# Reading a nanobody interface through its mutations

The starting design was a 120-residue nanobody modelled against a CULT domain-containing protein from Desulfonatronovibrio. All structures and effects described here were computed, and none rests on binding measurements. Numbering is sequential along each chain, not by an antibody scheme.

Target sequence: MFKTDPSSGSAAESATKNKNQEFTPEDYLICKACSTIITSESLAASINDSHRHVFVNPHGLVFEVRCFSKAMNISGLGPVTSEFSWFPGYSWQAVICAVCDTHLGWSYQSADNEVFFGFISDRLIARSKN

Starting nanobody: QVQLQESGGGSVQAGGSLRLSCVASGSGFGVLSMDWYRQAPGKQRELVAGIKANGVTKYGDFVKGRFTISRDNAKNTVYLQMDSLKPEDTAVYYCAALVLLFGGEEYRYWGHGTQVTVSS

Structure prediction before any mutation:
Amino acid sequence: MFKTDPSSGSAAESATKNKNQEFTPEDYLICKACSTIITSESLAASINDSHRHVFVNPHGLVFEVRCFSKAMNISGLGPVTSEFSWFPGYSWQAVICAVCDTHLGWSYQSADNEVFFGFISDRLIARSKN
Amino acid sequence: QVQLQESGGGSVQAGGSLRLSCVASGSGFGVLSMDWYRQAPGKQRELVAGIKANGVTKYGDFVKGRFTISRDNAKNTVYLQMDSLKPEDTAVYYCAALVLLFGGEEYRYWGHGTQVTVSS
């Protein structure tokens, strides 16, 4: 719920509003290193019947990955590839914080252009109230 | 495997210009940051310039606005434009990169170096 204009109540405005405006957002997740807003709990997604996944890379690093449908203030780094994807059917690209360059996880894209984000759990934190 | 290759070095008279390039090659990685260092014979290696993925740059104090670093992420290439060169800029210039592999590891790689010689 955003700034509303009930008197001007156009269907387009009410149907898609957005917006954004942006209240005390209680469920935002922020970059642990720089506090930039990255995603929110309301955008959490279940992929392969789970929101959380634990993966081990070829060098033994363990990542707990939480899945989200949308994100902000991120940049892709490096090429998109389908090799060794932890989510079969999706190609993937590393994702960093657009503000501080911290590696936050990966974006995943299917052939049908469905996109989700797998963020490393301990690199995001909940934003405190007050 | 990631490899860095410098090019664009050579000899130039004082006041001249050179443009160095560093290309990162390999598969399965992205470049978080790339820096140029230089080392003259008998001296310690020193930072010349650096650039991060977000475009933030840094320069060694001796540069004093004479050099400009830039990057082309599509080509995994970083450039160092060197203008108003002085004999004291004579050194081997090295590219170094902090690289993020697909699996989330970060490693630093070094190039082989390219010679820059500035004659008075």
């Amino acid at each position: 719920m955003f700034k509303t204009d009930p008197s001007s109540g156009s269907a387009a405005e009410s149907a898609t509003k957005n917006k954004n405006q942006e209240f005390t957002p209680e469920d935002y997740l922020i970059c642990k290193a720089c506090s930039t807003i990255i995603t929110s709990e309301s955008l959490a997604a279940s992929i392969n019947d789970s929101h959380r996944h634990v993966f081990v890379n070829p060098h033994g690093l363990v990542f707990e990955v939480r899945c989200f449908s949308k994100a902000m203030n991120i940049s892709g780094l490096g090429p998109v590839t389908s090799e060794f994807s932890w989510f079969p059917g999706y190609s993937w690209q590393a994702v960093i914080c657009a503000v501080c360059d911290t590696h936050l996880g990966w974006s995943y894209q299917s052939a049908d252009n469905e996109v989700f984000f797998g963020f490393i759990s301990d690199r995001l934190i909940a934003r405190s109230k007050n | 495997q990631v490899q860095l290759q410098e090019s664009g070095g050579g000899s130039v008279q004082a006041g001249g210009s050179l443009r160095l390039s560093c290309v990162a090659s390999g598969s399965g990685f992205g470049v978080l940051s790339m820096d140029w260092y230089r080392q003259a014979p008998g001296k310690q290696r020193e930072l010349v310039a650096g650039i991060k993925a977000n475009g933030v740059t840094k320069y060694g104090d001796f540069v004093k606005g004479r050099f400009t670093i830039s990057r082309d992420n599509a080509k995994n290439t970083v450039y160092l434009q060197m203008d108003s060169l002085k004999p004291e800029d004579t050194a081997v210039y090295y590219c170094a990169a902090l690289v993020l592999l697909f699996g989330g590891e970060e490693y630093r790689y070094w190039g082989h170096g390219t010679q820059v010689t500035v004659s008075s």

CDR3 made most of the contacts. Its L100 packed against target L77 and H103, and F102 lay on target P79 and W92, with a backbone hydrogen bond to target W106. Binder G103 and E105 hydrogen-bonded to target N57, and E105 also reached target H59 and L61. In CDR2, A53 and N54 held the target's V99–D101 loop, while L32 in CDR1 rested on target L77.

Each step mutated the parent, meaning the best design so far, and was compared with it.

## Step 1: G104→L and E105→Y

This CDR3 pair was predicted to weaken binding. L104 packed against target N57, F63 and W106, but Y105 lacked glutamate's hydrogen bond to target H59. Binder F102 and G103 also lost their backbone hydrogen bonds, suggesting that the added bulk disturbed the loop.

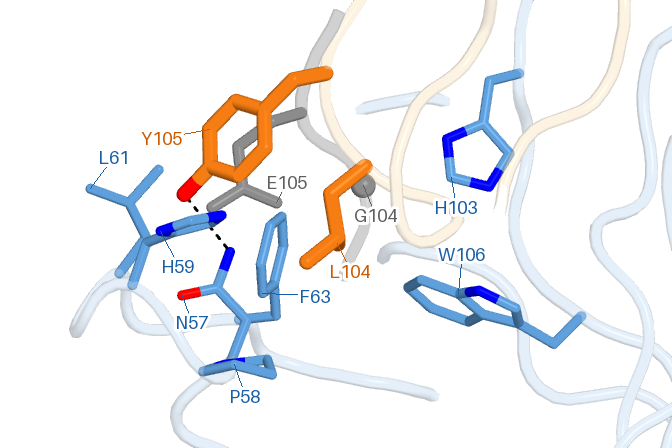
G104→L and E105→Y near target N57, H59 and F63, with old side chains gray, new ones orange and target residues blue. Each close-up shows one of several predicted models, with close polar atoms joined by dashes; only those that persist from model to model count as bonds in the text.

## Step 2: N54→I and G104→L

The predicted effect was strongly negative, and the complex could not be modelled reliably. Isoleucine cannot reproduce N54's side-chain hydrogen bond to the target V99 backbone, though the leucine may also have contributed.

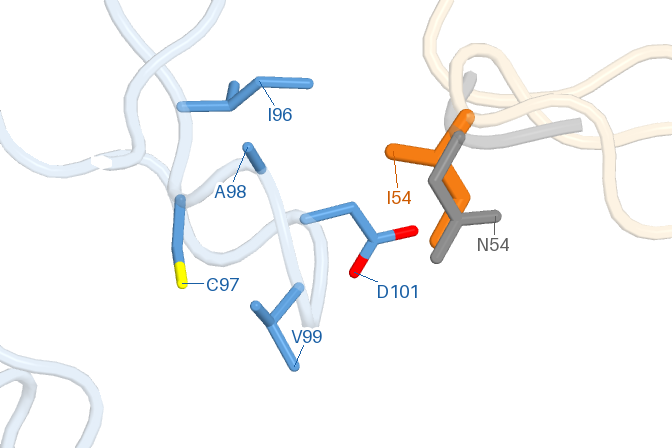
N54→I beside target V99 and D101.

## Step 3: A53→G and G104→S

Together these were predicted to weaken binding. G53 kept the backbone bond to target D101, and S104 gained a hydrogen bond to target N57. Despite further gains nearby, binder N54 let go of target D101 and binder F102 left target W92.

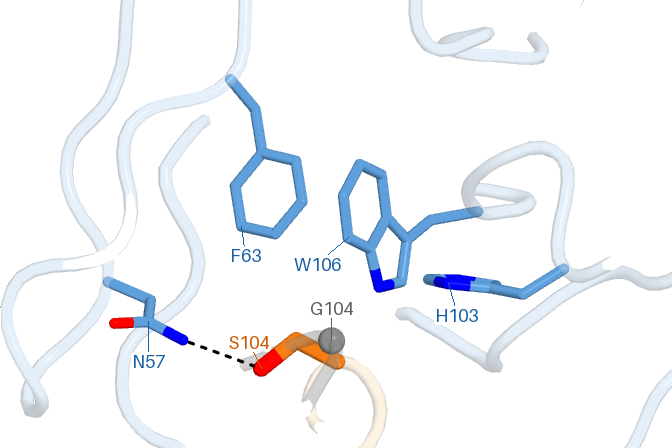
G104→S among target N57, F63 and W106.

## Step 4: V31→Y and G104→Y

These tyrosines had a large negative predicted effect, leaving no trustworthy placement. Both replaced smaller residues that had only grazed the target, so crowding was plausible at either site.

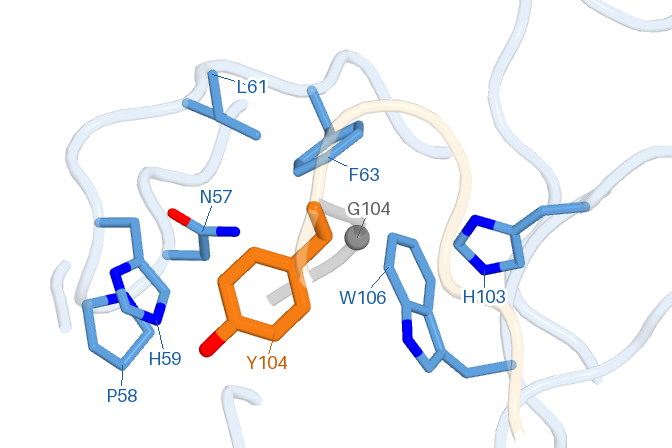
G104→Y near target F63, H103 and W106.

## Step 5: K52→R and A53→V

This CDR2 pair was predicted to strengthen binding and became the parent. Where lysine had made little contact, R52 formed a salt bridge with target D101 and a hydrogen bond to the target V99 backbone. V53 packed on target D101, although positions 53 and 54 lost their backbone bonds to it. Arginine's broad, charged tip suits an acidic loop, but neither mutation was tested alone.

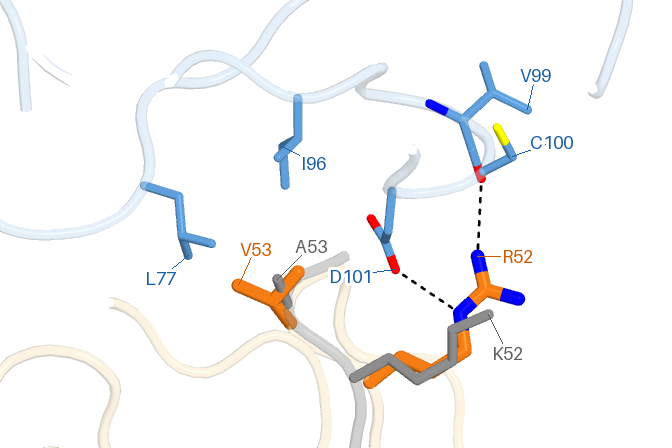
K52→R and A53→V beside target V99, C100 and D101.

## Step 6: L100→P, G103→T, E105→S and E106→R

Rewriting CDR3 this way was predicted to weaken binding severely, and no dependable pose emerged. Proline restricts the backbone and serine has less reach than glutamate, but individual effects could not be separated.

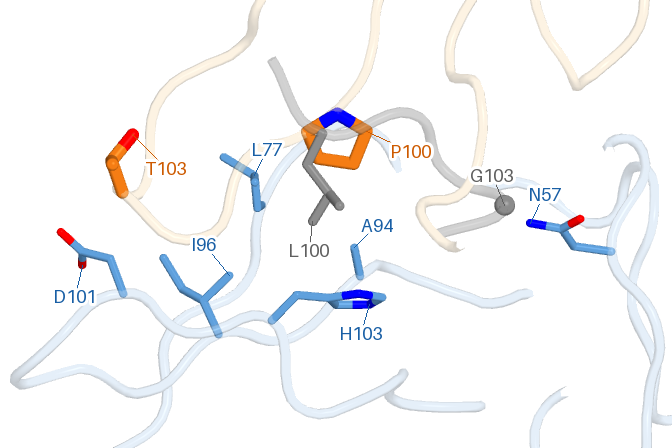
L100→P and G103→T near target N57, L77 and H103.

## Step 7: G103→F

The predicted effect was positive, and the mutation was carried forward. F103 preserved the backbone bond to target N57 and added packing against target N57, P58, F84 and W92. Its ring probably filled a largely hydrophobic space that glycine could not.

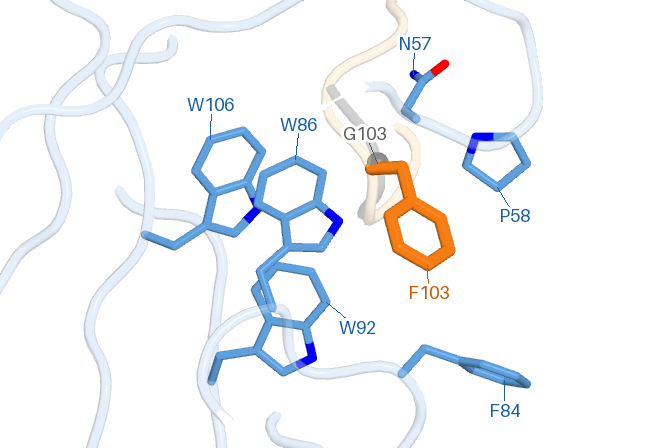
G103→F among target N57, P58, F84 and W92.

## Step 8: G28→P, F29→L, F103→Y and E105→W

A sharp weakening of binding was predicted. Y103 found new hydrogen bonds to target Y108 and the target W86 backbone, but W105 lost the one to target H59. Although P28 and L29 made little or no contact, binder L32 left target I96, and binder F102 left target T81 and Q93.

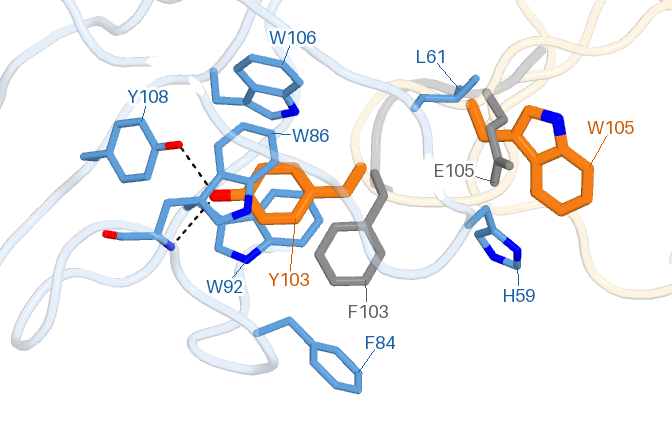
F103→Y and E105→W near target H59, W86 and Y108.

## Step 9: V53→W

This single mutation had a strongly negative predicted effect. Tryptophan packed on target L77 and I96 instead of D101, suggesting that it was too large for valine's place beside that loop.

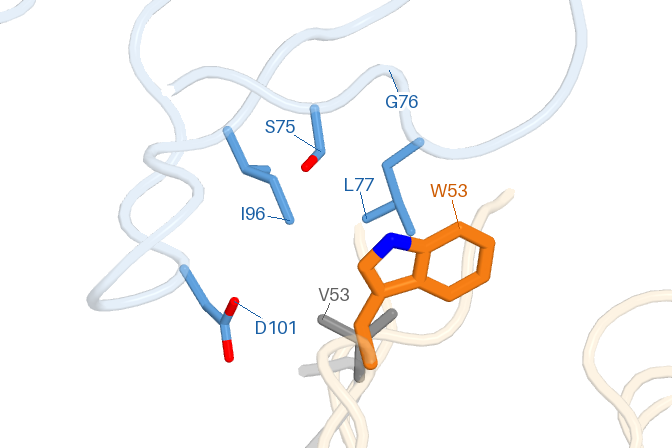
V53→W near target L77, I96 and D101.

## Step 10: F103→S

Serine was predicted to weaken binding. It retained the contacts with target N57 but lost target P58, F84 and W92, supporting the inference that the ring's packing mattered.

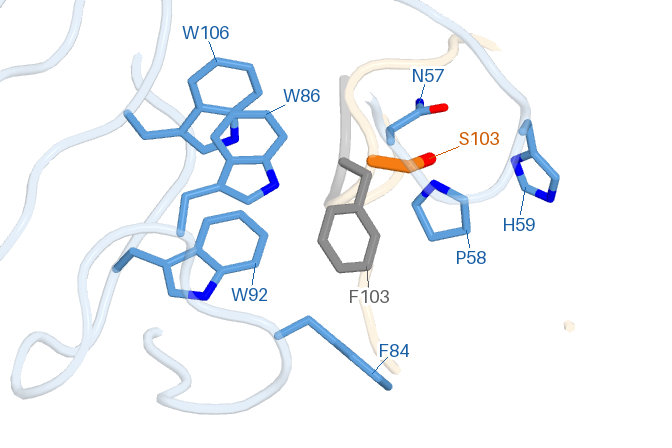
F103→S near target N57, P58, F84 and W92.

## Step 11: G104→I

The predicted effect was negative. I104 packed on target W106, but the pose shifted: CDR2 gained contacts while binder L32 lost target L77 and I96. This isolated mutation suggested that the loop needed glycine's small size or flexibility.

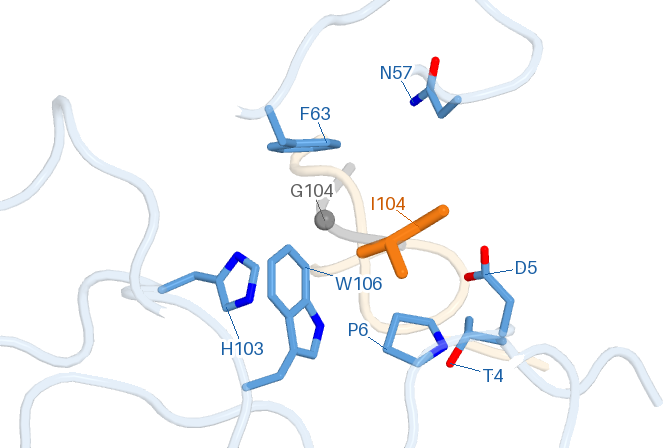
G104→I near target F63, H103 and W106.

## Step 12: S33→R, K58→R, F102→M and R108→D

This set was predicted to strengthen binding and became the new parent. Flexible, nonpolar M102 kept the packing on target P79, T81 and W92 and the backbone bond to target W106, losing target Q93. The other mutated positions had no consistent target contact before or after, so the contacts did not explain the gain.

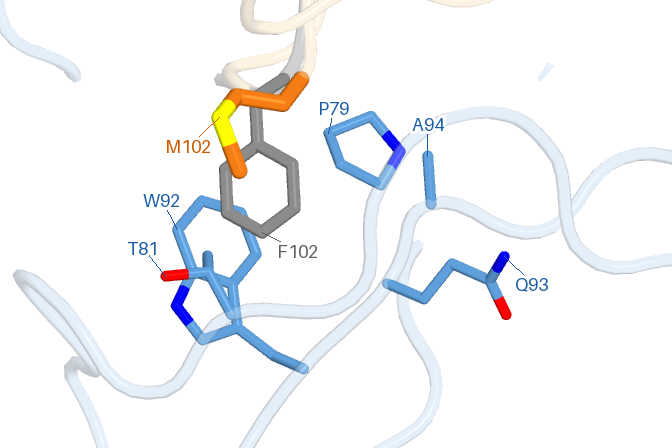
F102→M beside target P79, T81 and W92.

## Step 13: L32→E and L100→M

Here the predicted effect was large and negative. E32 lost target I96, which M100 picked up, and put a charge against hydrophobic target L77. Binder V53 and N54 also lost contacts with the target's V99–D101 loop. Either mutation could have been responsible.

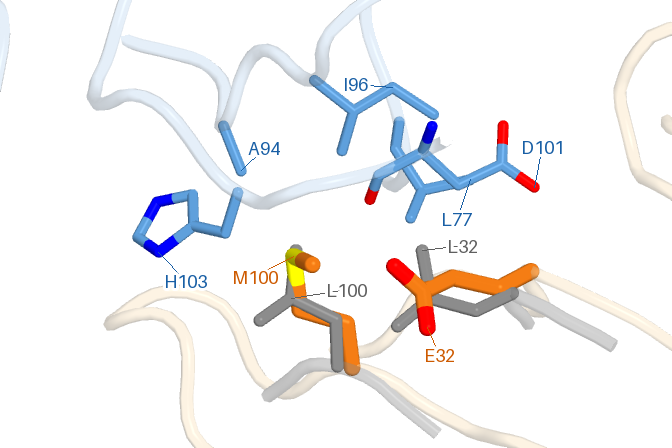
L32→E and L100→M near target L77, I96 and H103.

## Step 14: G30→R, L32→V, N54→G and G104→L

These mutations were predicted to weaken binding greatly, with no credible pose to inspect. They shortened the side chain on target L77 and I96, removed N54's amide and again enlarged position 104, leaving several possible causes.

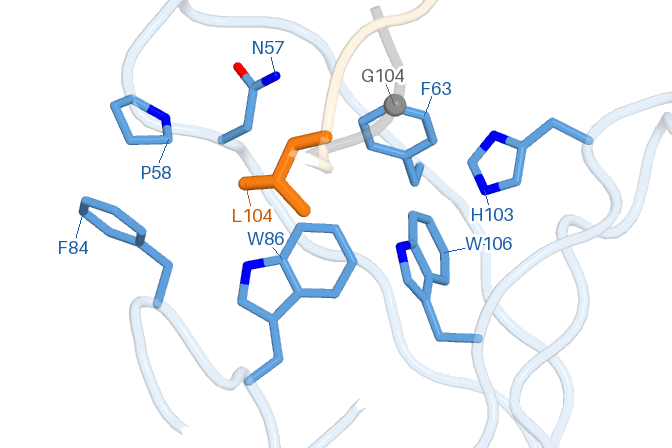
G104→L near target N57, F63 and W106.

## Step 15: F29→L, L32→Y, V53→A and F103→E

The predicted effect was strongly negative, and the nanobody's position was uncertain. A carboxylate would be a poor substitute for the ring against target F84 and W92, though the accompanying mutations prevented firm attribution.

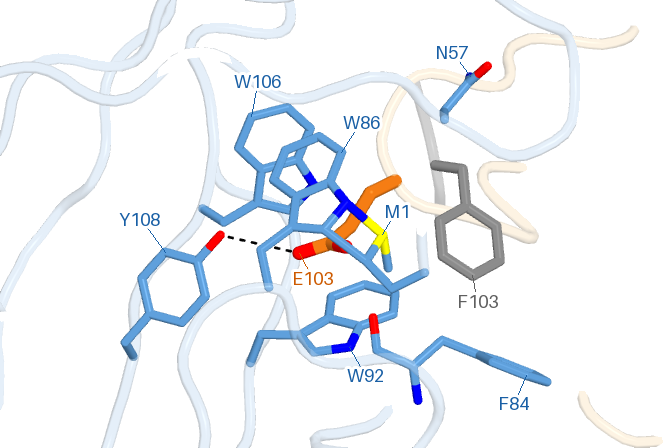
F103→E near target F84, W86 and W92.

## Step 16: F29→E, G30→E, F103→V and E105→L

Binding was predicted to weaken greatly, again without a reliable model of the complex. The set put acids near target L77–P79, removed the ring at binder position 103 and sacrificed E105's hydrogen bonds to target N57 and H59.

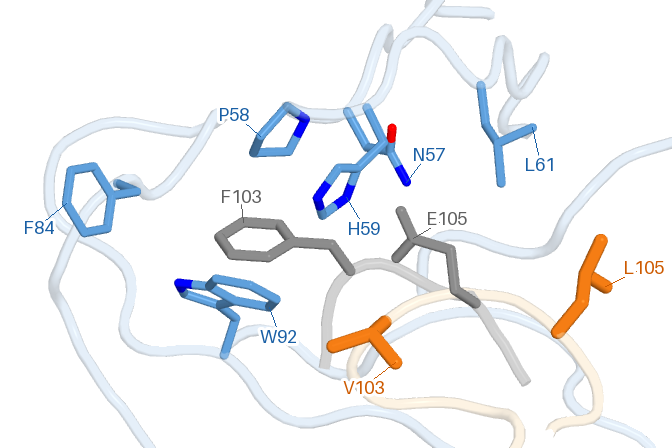
F103→V and E105→L, overlaid on the parent's pose near target N57, H59 and W92.

## Step 17: F103→Y

The predicted effect was essentially neutral, so phenylalanine stayed. Y103 kept the contacts with target N57, P58 and W92, though not F84. This suggested that either ring would serve, and that the loss in step 8 arose from the other mutations or their combination with tyrosine.

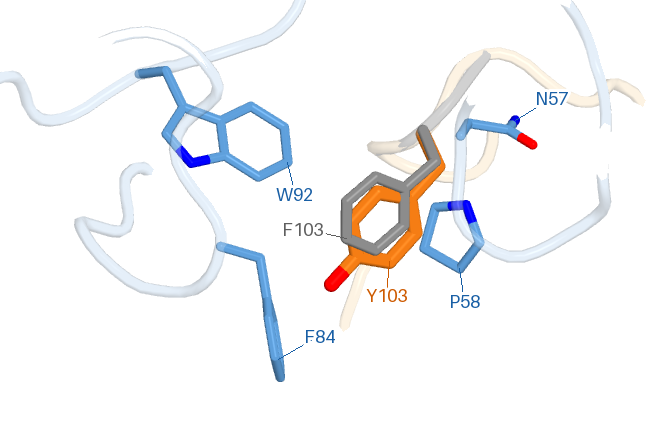
F103→Y among target N57, P58, F84 and W92.

## Step 18: F29→Y, N54→Y, L100→I and E106→D

This combination was predicted to weaken binding substantially. Y29 made new backbone-directed hydrogen bonds to target L77, P79 and A94, while I100 and D106 contacted the same residues as before. However, Y54 abandoned target V99 and D101 for S75 and G76, and binder M102 lost target P79 and T81. The new contacts apparently could not replace the established ones.

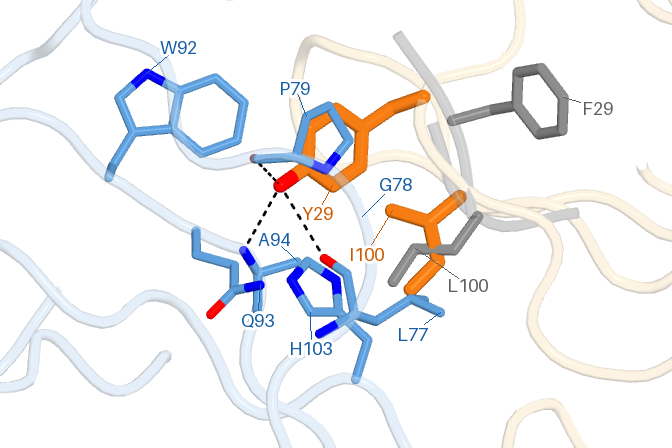
F29→Y and L100→I near target L77, P79, A94 and H103.

## The resulting design

The best design was the one from step 12, carrying S33→R, K52→R, A53→V, K58→R, F102→M, G103→F and R108→D. Its interface was modelled with confidence, and it was predicted to bind far more strongly than the starting design.

Final nanobody: QVQLQESGGGSVQAGGSLRLSCVASGSGFGVLRMDWYRQAPGKQRELVAGIRVNGVTRYGDFVKGRFTISRDNAKNTVYLQMDSLKPEDTAVYYCAALVLLMFGEEYDYWGHGTQVTVSS

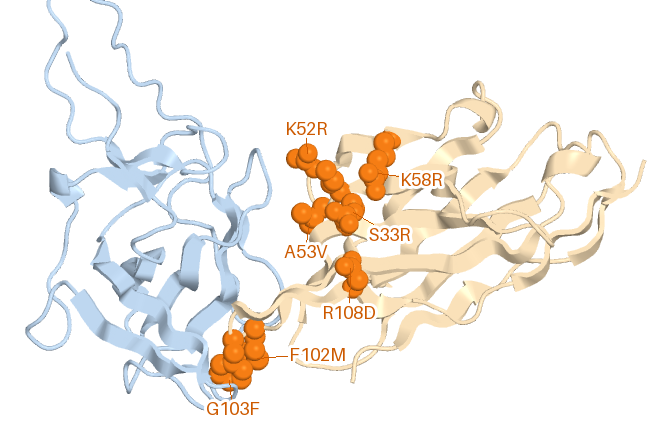
The final complex, with the target pale blue, the nanobody pale orange and side chains that differ from the start as orange spheres.

## What this target asks of a binder

The predictions favored phenylalanine or tyrosine at binder position 103, against target P58 and W92. Beside it, methionine or phenylalanine at 102 covered target P79 and W92, and E105 supplied hydrogen bonds to target N57 and H59. In CDR2, they favored R52 paired with V53 at target D101, with N54 bonding to the target V99 backbone. Binder L32 and L100 provided hydrophobic cover for target L77. Replacements at 32, 54, 100 and 105 came only in combinations, so those preferences were less certain.

The predictions argued against tryptophan at binder position 53, serine at 103 and replacing G104, which accompanied a loss every time. Extra contacts were generally unhelpful when they came at the expense of these anchors.